# Substitutions in a nanobody against a bacterial DNA-binding protein

The target is a bacterial DNA-binding protein, or possibly one domain of it: MADDHAEIEKTFNEAVNMAPAELEKFLDTDDSKRVGWKGEDGDGKGESVGHASGRRIVEIKRTKKADRSDDDYKHMKKVVSYVHRHLAQGGPAKDVEHSDWRYSLMNWGHDPLK

The starting nanobody, numbered sequentially along its chain, is: QVQLQESGGGLVQAGGSLRLSCTTSGFIDRGSALSWFRQAPGEEREFVGAINPSKGYTDYADSVKGRFTISRDNAKNTFYLQMNSLKTEDTAVYYCAKKTIRRIGGSWELKTYWGQGTQVTVSS

Here is the predicted structure of the unmutated complex.
């Protein structure tokens, strides 16, 4: 159990390359709020899964390791899986900076331009 | 010019093991994703697995998870695909790929570099 948490922390810290303040600032932007799957029944007006994930990432990064919950570690694993899979799939060939692919990754704490 | 070269393909019996290598001429930087894909005849190229430039994390397609392992040797600019418990369904041409984000003409662009591929044939 303790060794499992250490590995999760290591991979999470490698996947999340945005500082908490940096991510929090991005989460306030229109681009952050616009992108991602909303998870609501058909209307698309709720908070996206990615935007909610970003807010959870900020909370986790600001939580001492000893105080992190089992739910925190579950989310950290989800973040690592999301980031890795979407980096491997790749984004648009042109104008990566202003792409929904980049903005979605940034909601999950990873800026592919860094 | 970035070049990728796969090696280590061949014929192997089902249940066997094979190790593929991918040597890159370019520096493996922090923005690059190193990945393996495969393509059976008449099918689309399928993601197999990837590793980030640091030793941080790997991800695998469900069909190979637990059987395949990606590793790297930065000193040799080489990364590997260790394939264990091979099945006939693993028969394909295997490609390594490097995806990198570069500034070209003032714009950020994603560039994918592909190897030439190496044939893996798993016989029953």
């Amino acid at each position: 159990m303790a060794d499992d948490h250490a590995e999760i922390e290591k991979t999470f810290n490698e996947a999340v390359n945005m500082a908490p303040a940096e991510l929090e600032k991005f989460l306030d932007t229109d681009d952050s709020k616009r992108v991602g799957w909303k998870g609501e029944d058909g209307d698309g007006k709720g908070e996206s899964v990615g935007h909610a994930s970003g807010r959870r990432i900020v909370e986790i990064k600001r939580t001492k390791k000893a105080d992190r919950s089992d739910d925190d570690y579950k989310h950290m694993k989800k973040v690592v899986s999301y980031v890795h899979r979407h980096l491997a799939q790749g984004g648009p060939a042109k104008d990566v900076e202003h792409s929904d692919w980049r903005y979605s990754l940034m909601n999950w704490g990873h800026d592919p331009l860094k | 010019q970035v070049q990728l070269q796969e090696s280590g393909g061949g014929l192997v019996q089902a249940g066997g093991s094979l190790r593929l290598s991918c040597t890159t001429s370019g520096f493996i930087d922090r923005g690059s994703a190193l990945s393996w894909f495969r393509q059976a005849p008449g099918e689309e190229r399928e993601f197999v697995g990837a590793i980030n430039p640091s030793k941080g994390y790997t991800d695998y397609a469900d069909s190979v998870k637990g059987r395949f392992t990606i590793s790297r040797d930065n000193a040799k600019n080489t990364f590997y695909l260790q394939m264990n418990s091979l099945k006939t369904e693993d028969t394909a041409v295997y490609y390594c790929a490097k995806k990198t984000i570069r500034r070209i003409g003032g714009s950020w662009e994603l560039k994918t570099y592909w190897g030439q591929g190496t044939q893996v044939t798993v016989s029953s």

All structures and binding outcomes below are predictions from computer-generated models, not measurements.

## 1. Variant K55→T

Against the target, the K55→T form is predicted to perform better than the starting design. In the binder's CDR2, K55 only grazes target K10 and E14, whereas threonine settles against E14. Elsewhere, binder R30 gains contact with target L113, and binder F47 with target Q89. A compact side chain may suit this helical surface better than a long, flexible lysine. The variant becomes the current lead.

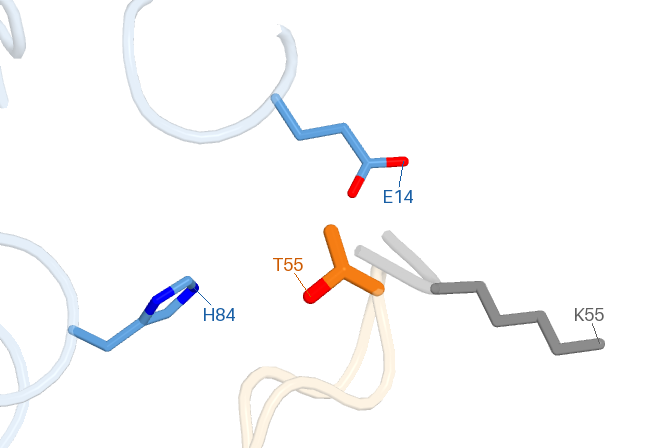
K55→T beside target E14 and H84, with the old side chain gray, the new one orange and target residues blue. In every panel, a dashed line is a polar contact in that particular model; only those that persist from model to model count as bonds in the text.

## 2. Variant W108→I

W108→I yields a binder expected to grip the target far less firmly than the current lead. In CDR3, W108 forms backbone-to-backbone hydrogen bonds with target D95 and V96 and lies against E97 and L113. The isoleucine variant cannot be placed reliably on the target. The broad indole ring plausibly steadies the backbone pairing in a way that a smaller, branched side chain cannot. W108 stays.

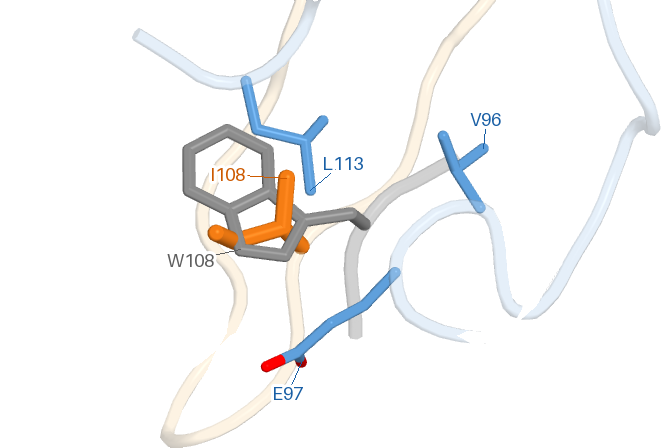
W108→I with target V96, E97 and L113.

## 3. Variant T55→P

The predicted effect of T55→P is reduced target engagement relative to the current lead. Where threonine rests against target E14, proline hardly reaches it, and binder R30 loses its contact with target L113. Proline also restricts the backbone and lacks an amide hydrogen, so it may bend CDR2 unfavorably. Small size alone seems insufficient, and T55 is kept.

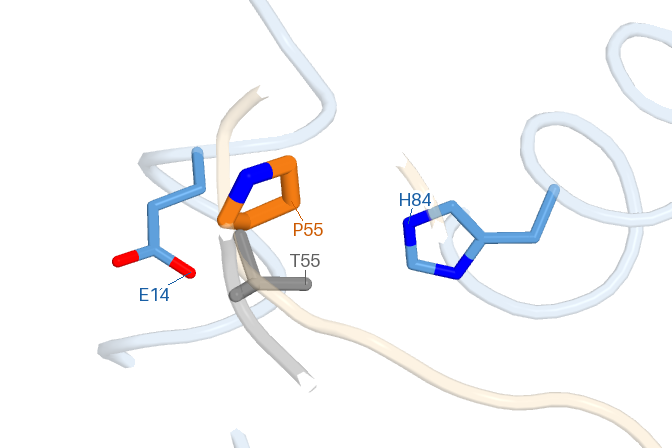
T55→P near target E14 and H84.

## 4. Variant R30→F + L110→T

Introducing R30→F + L110→T is expected to lower binding. In the current lead, R30 of CDR1 touches target L113 and K114 and hydrogen bonds to the K114 backbone. Binder L110, in CDR3, meets target G91 and pairs its backbone with that of A93. The variant has no dependable modelled arrangement, so the loss cannot be traced to either substitution. Neither is carried forward.

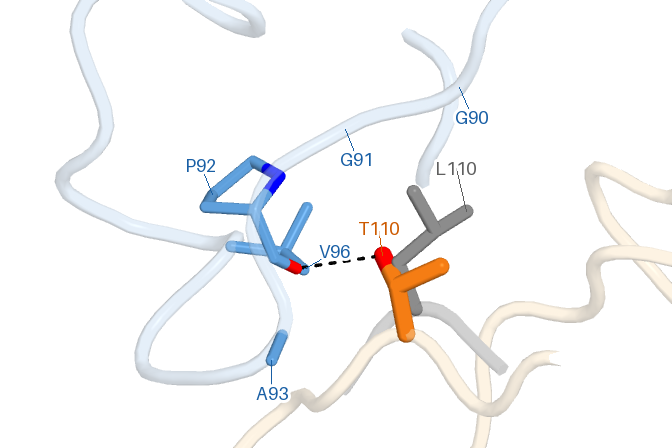
L110→T with target G90, G91, P92, A93 and V96.

## 5. Variant L110→M

In the model, L110→M makes for an essentially unchanged binder. Methionine preserves the backbone hydrogen bond to target A93 and exchanges leucine's contact with G91 for contacts with target G90 and W101. Binder R30 meanwhile slips away from target L113. A flexible hydrophobic chain of similar volume appears to be an adequate replacement, but without a clear advantage the current lead retains leucine.

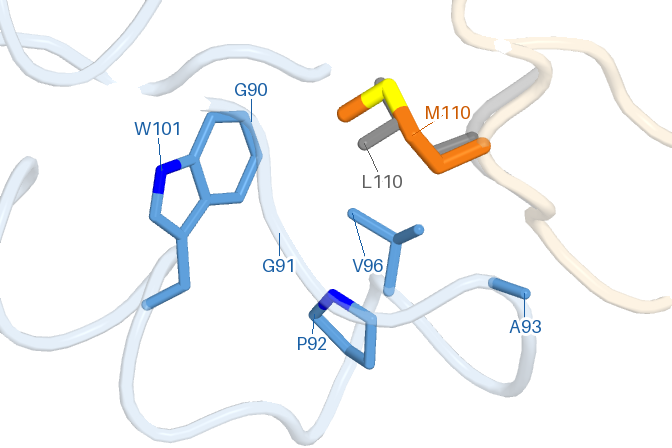
L110→M among target G90 to A93, V96 and W101.

## 6. Variant L110→V

With L110→V, the binder is predicted to rank below the current lead. No trustworthy placement emerges, leaving the fate of the contacts with target G91 and A93 unknown. Valine, like threonine, is short and branches at the β-carbon. The contrast with methionine suggests that this position needs reach, or freedom near the backbone, as well as hydrophobicity. L110 remains.

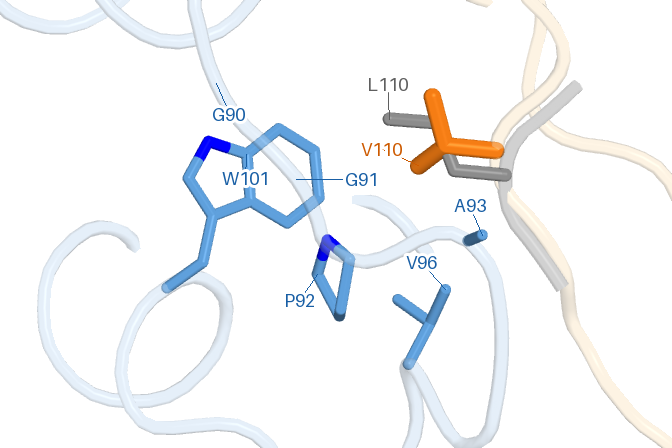
L110→V alongside target G90 to A93, V96 and W101.

## 7. Variant Y57→A

The Y57→A form is computed to perform far worse than the current lead. Y57, in CDR2, lies across target T11, V80, S81 and H84, bridging helical segments that are distant in sequence. Alanine removes the ring, and the model no longer finds a convincing way to seat the binder. A methyl group is probably too small to cover this surface, and tyrosine is retained.

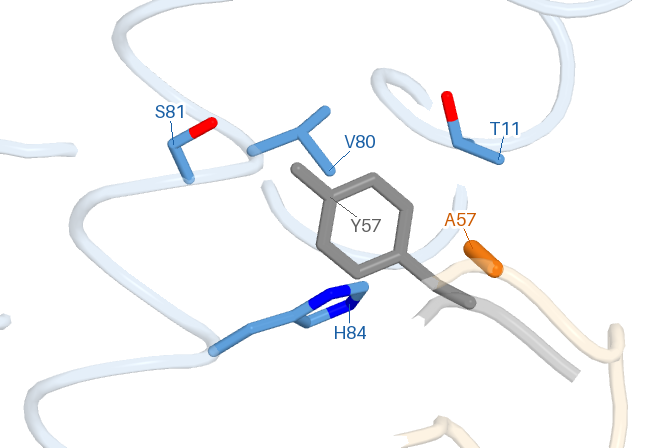
Y57→A facing target T11, V80, S81 and H84.

## 8. Variant A33→L + L110→F

A33→L + L110→F yields a binder predicted to hold the target much less firmly than the current lead. Beforehand, A33 of CDR1 touches target A88, while binder L110 engages target G91 and A93. Both substitutions add bulk, so crowding is possible, but the variant's position on the target is too uncertain to show it. Neither change can be blamed alone, and both are dropped.

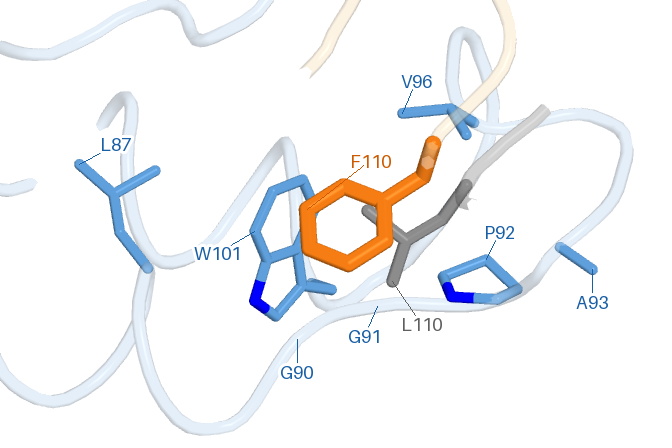
L110→F with target L87, G90 to A93, V96 and W101.

## 9. Variant T112→S

The modelled effect of T112→S is improved engagement relative to the current lead. Neither residue at this CDR3 position makes a lasting contact with the target. Elsewhere, binder R30, A33 and F47 lose their contacts with target L113, A88 and Q89, respectively, so the contacts do not explain the gain. The variant becomes the current lead, carrying T55 and S112.

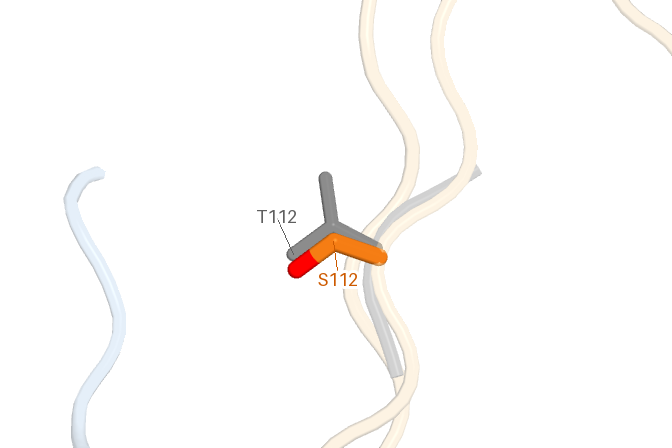
T112→S, with no target residue close enough to be drawn.

## 10. Variant I101→V + L110→R

Introducing I101→V + L110→R is predicted to weaken binding. In CDR3, binder I101 touches target W101 and P112, while the shorter valine reaches only the tryptophan. Binder R110 keeps the backbone bond to target A93, adds hydrogen bonds to the L87 and G90 backbones, and lies against target G91 and W101.

Added contacts need not bring a net gain. The cost of partly burying a charge, the lost P112 contact, or both may outweigh them. The current lead is unchanged.

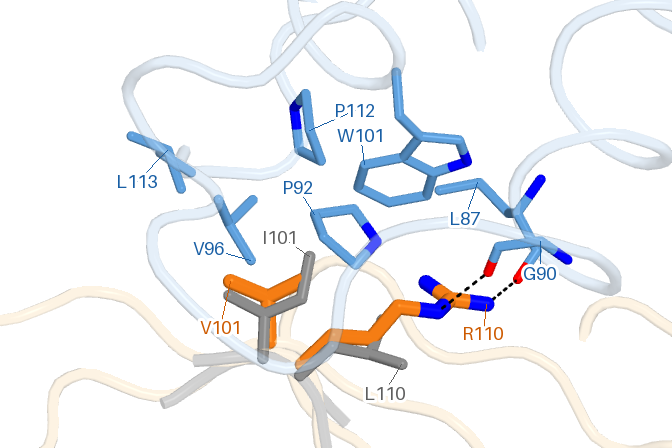
I101→V + L110→R amid target L87, G90, P92, V96, W101, P112 and L113.

## 11. Variant G31→R + E109→Y

G31→R + E109→Y makes for a better predicted binder than the current lead. G31 in CDR1 has no persistent partner, whereas arginine donates a hydrogen bond to the backbone of target L113. In CDR3, Y109 gives up glutamate's salt bridge to target K94 but still rests against that residue, as an aromatic ring can along a lysine's methylene chain. Either substitution could supply the benefit, and both enter the current lead.

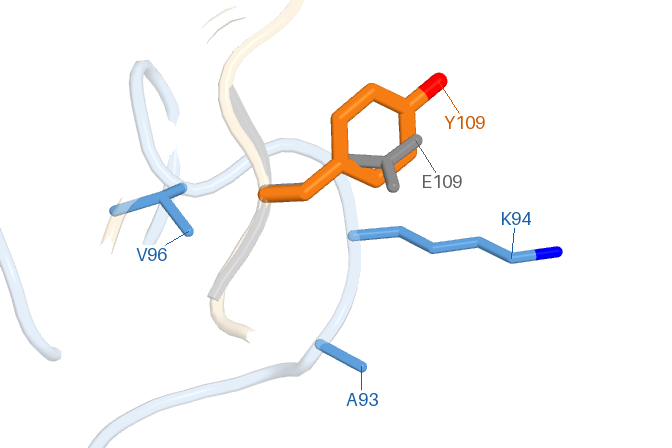
E109→Y beside target A93, K94 and V96.

## 12. Variant A33→I + N52→F

With A33→I + N52→F, the binder is expected to rank above the current lead. Binder A33 only skims target L87 and A88, while isoleucine fits against both. In CDR2, F52 keeps asparagine's contact with target H84 and extends to L87.

The neighbors adjust too. Binder K99 gains hydrogen bonds to the backbones of target L87 and G90, target Q89 now meets binder F47 instead of K99, and binder L110 loses contact with target G90. Together the substitutions plausibly improve the hydrophobic cover around target L87. Both are carried forward.

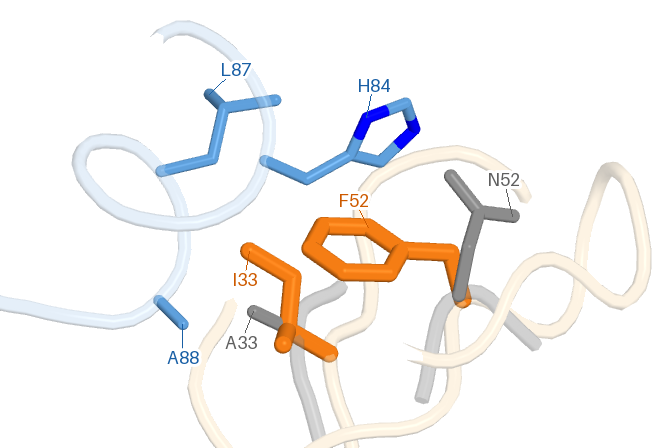
A33→I + N52→F with target H84, L87 and A88.

## 13. Variant F52→Q

The F52→Q form is predicted to fare far worse than the current lead. Glutamine still touches target H84 and even hydrogen bonds to it, but no longer meets L87. Binder K99 trades its bond to the target L87 backbone for one to A88, binder R30 loses its bond to target K114, and binder L110 parts from target W101. The new polar bond apparently cannot replace the ring's nonpolar fit across the helix. F52 stays.

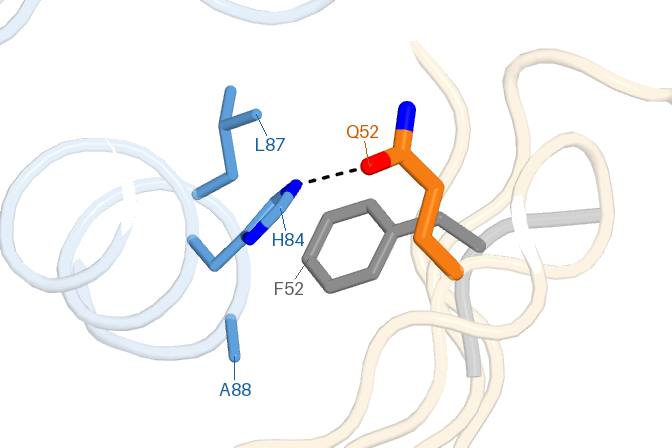
F52→Q near target H84, L87 and A88.

## 14. Variant R31→Y + T55→I

R31→Y + T55→I yields a far weaker computed grip than that of the current lead. Binder R31 hydrogen bonds to the backbones of target P112 and L113, whereas tyrosine finds no stable partner. Binder I55 keeps contact with target E14 and adds H84.

Although binder L110 regains target G90, binder I33 loses target A88, and framework residue F47 loses target R85 and Q89. This pattern suggests a shifted seating on the helix, which either substitution could cause. Both are set aside.

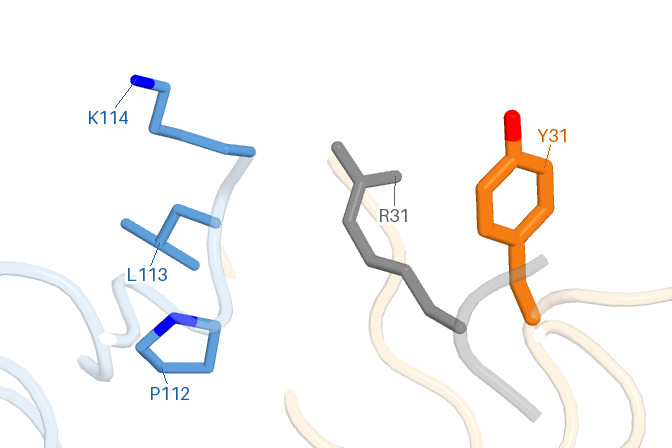
R31→Y with target P112, L113 and K114.

## 15. Variant R31→Q

After R31→Q, predicted engagement is comparable to that of the current lead. Glutamine gives up the bonds to target P112 and L113 and merely brushes K114, while binder R30 loses its bond to the K114 backbone. These bonds therefore seem dispensable here. That cautions against crediting arginine for variant 11, or blaming its removal alone for variant 14. The current lead keeps R31.

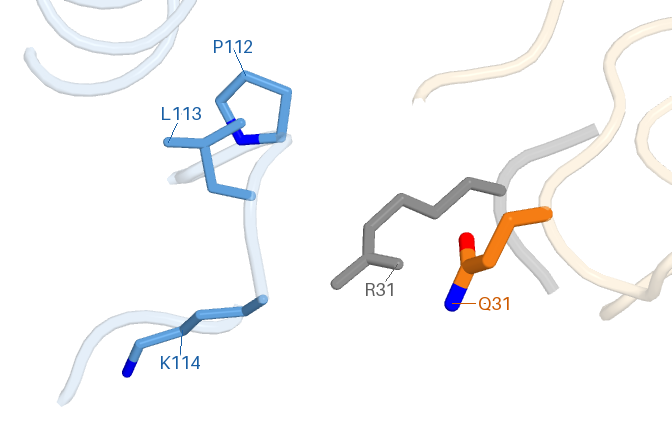
R31→Q beside target P112, L113 and K114.

## 16. Variant F52→L + W108→V

Introducing F52→L + W108→V is expected to lower binding sharply. Binder L52 retains target H84 and L87 and adds A88. Binder V108 retains the backbone pairing and the contacts with target E97 and L113, and also leans on V96. Binder I101 and L110 gain target L113 and G90, respectively, but framework F47 loses target R85 and Q89, and the binder's Y60 backbone loses its bond to R85.

The local contacts do not explain so large a drop. Smaller aliphatic groups may bury less surface than the rings, though the two effects cannot be separated. Both aromatics stay.

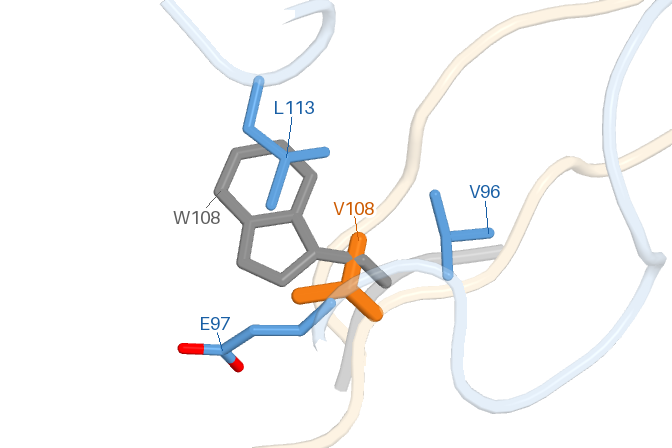
W108→V alongside target V96, E97 and L113.

## 17. Variant D59→Y

D59→Y makes for a binder of about the same predicted strength as the current lead. D59 in CDR2 forms a salt bridge with target R85, while tyrosine lies against that arginine instead. Binder F47 and Y60 lose their interactions with R85, and binder K99 gains a bond to the target A88 backbone. The gains may roughly offset the losses. D59 is retained.

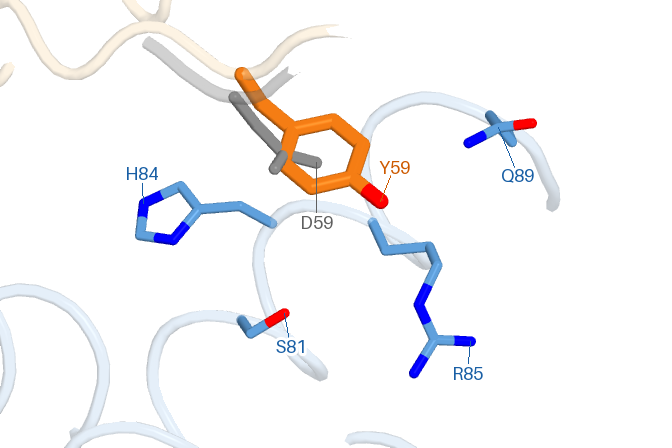
D59→Y facing target S81, H84, R85 and Q89.

## 18. Variant K99→S + I101→K

With K99→S + I101→K, the binder is predicted to rank far below the current lead. In CDR3, K99 donates hydrogen bonds to the backbones of target L87 and G90, and binder I101 sits against target W101 and P112. The variant gives no reliable bound structure. Serine is probably too short to make those bonds, and lysine would bring charge to a nonpolar patch, but their separate costs are unknown. Neither is kept.

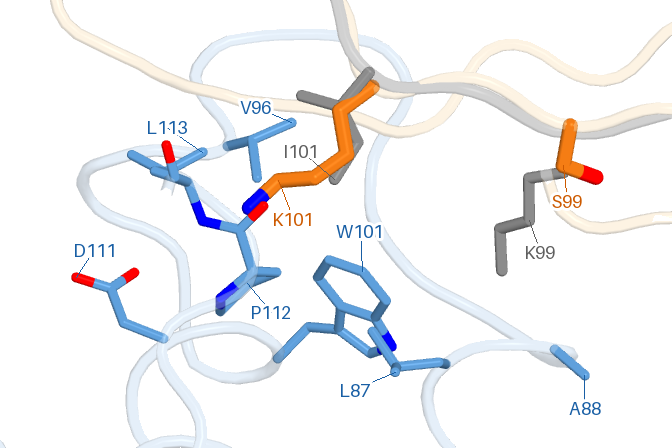
K99→S + I101→K laid onto the earlier design's pose, with target L87, A88, V96, W101 and D111 to L113.

## The resulting design and what the target asks of it

The best design overall is variant 12, predicted to bind far better than the start. It carries G31→R + A33→I + N52→F + K55→T + E109→Y + T112→S, and its interface is modelled with confidence.

Its sequence is: QVQLQESGGGLVQAGGSLRLSCTTSGFIDRRSILSWFRQAPGEEREFVGAIFPSTGYTDYADSVKGRFTISRDNAKNTFYLQMNSLKTEDTAVYYCAKKTIRRIGGSWYLKSYWGQGTQVTVSS

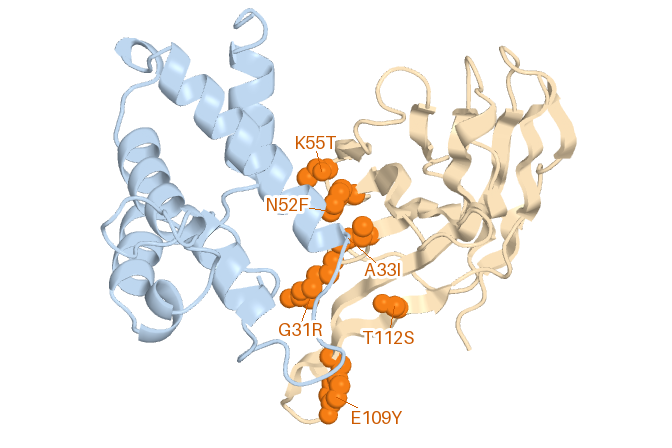
The whole final complex, with the target pale blue, the binder pale orange and side chains that differ from the start as orange spheres.

On the target's helices, the predictions favor aromatic and hydrophobic cover. Binder Y57 spans target T11, V80 and H84, and binder F52 covers H84 and L87, with each ring supported by a single substitution. Binder I33 adjoins target L87 and A88, although its own contribution is not isolated, and a compact threonine at binder position 55 suits target E14.

Along the target's loops, they favor binder W108 and a leucine or methionine at 110, pairing backbones with target D95, V96 and A93. Binder K99 offers a long hydrogen bond donor and I101 a hydrophobic contact, though the evidence for both comes from paired changes. Binder Y109 rests on target K94, and S112 is preferred without a lasting contact. Binder positions 31 and 59 are more tolerant, accepting glutamine and tyrosine, respectively.

The predictions argue against removing the binder's rings at 52, 57 or 108, placing proline at 55, or putting a short, β-branched residue at 110. Overall, they favor preserving broad nonpolar contact and backbone pairing over adding hydrogen bonds at their expense.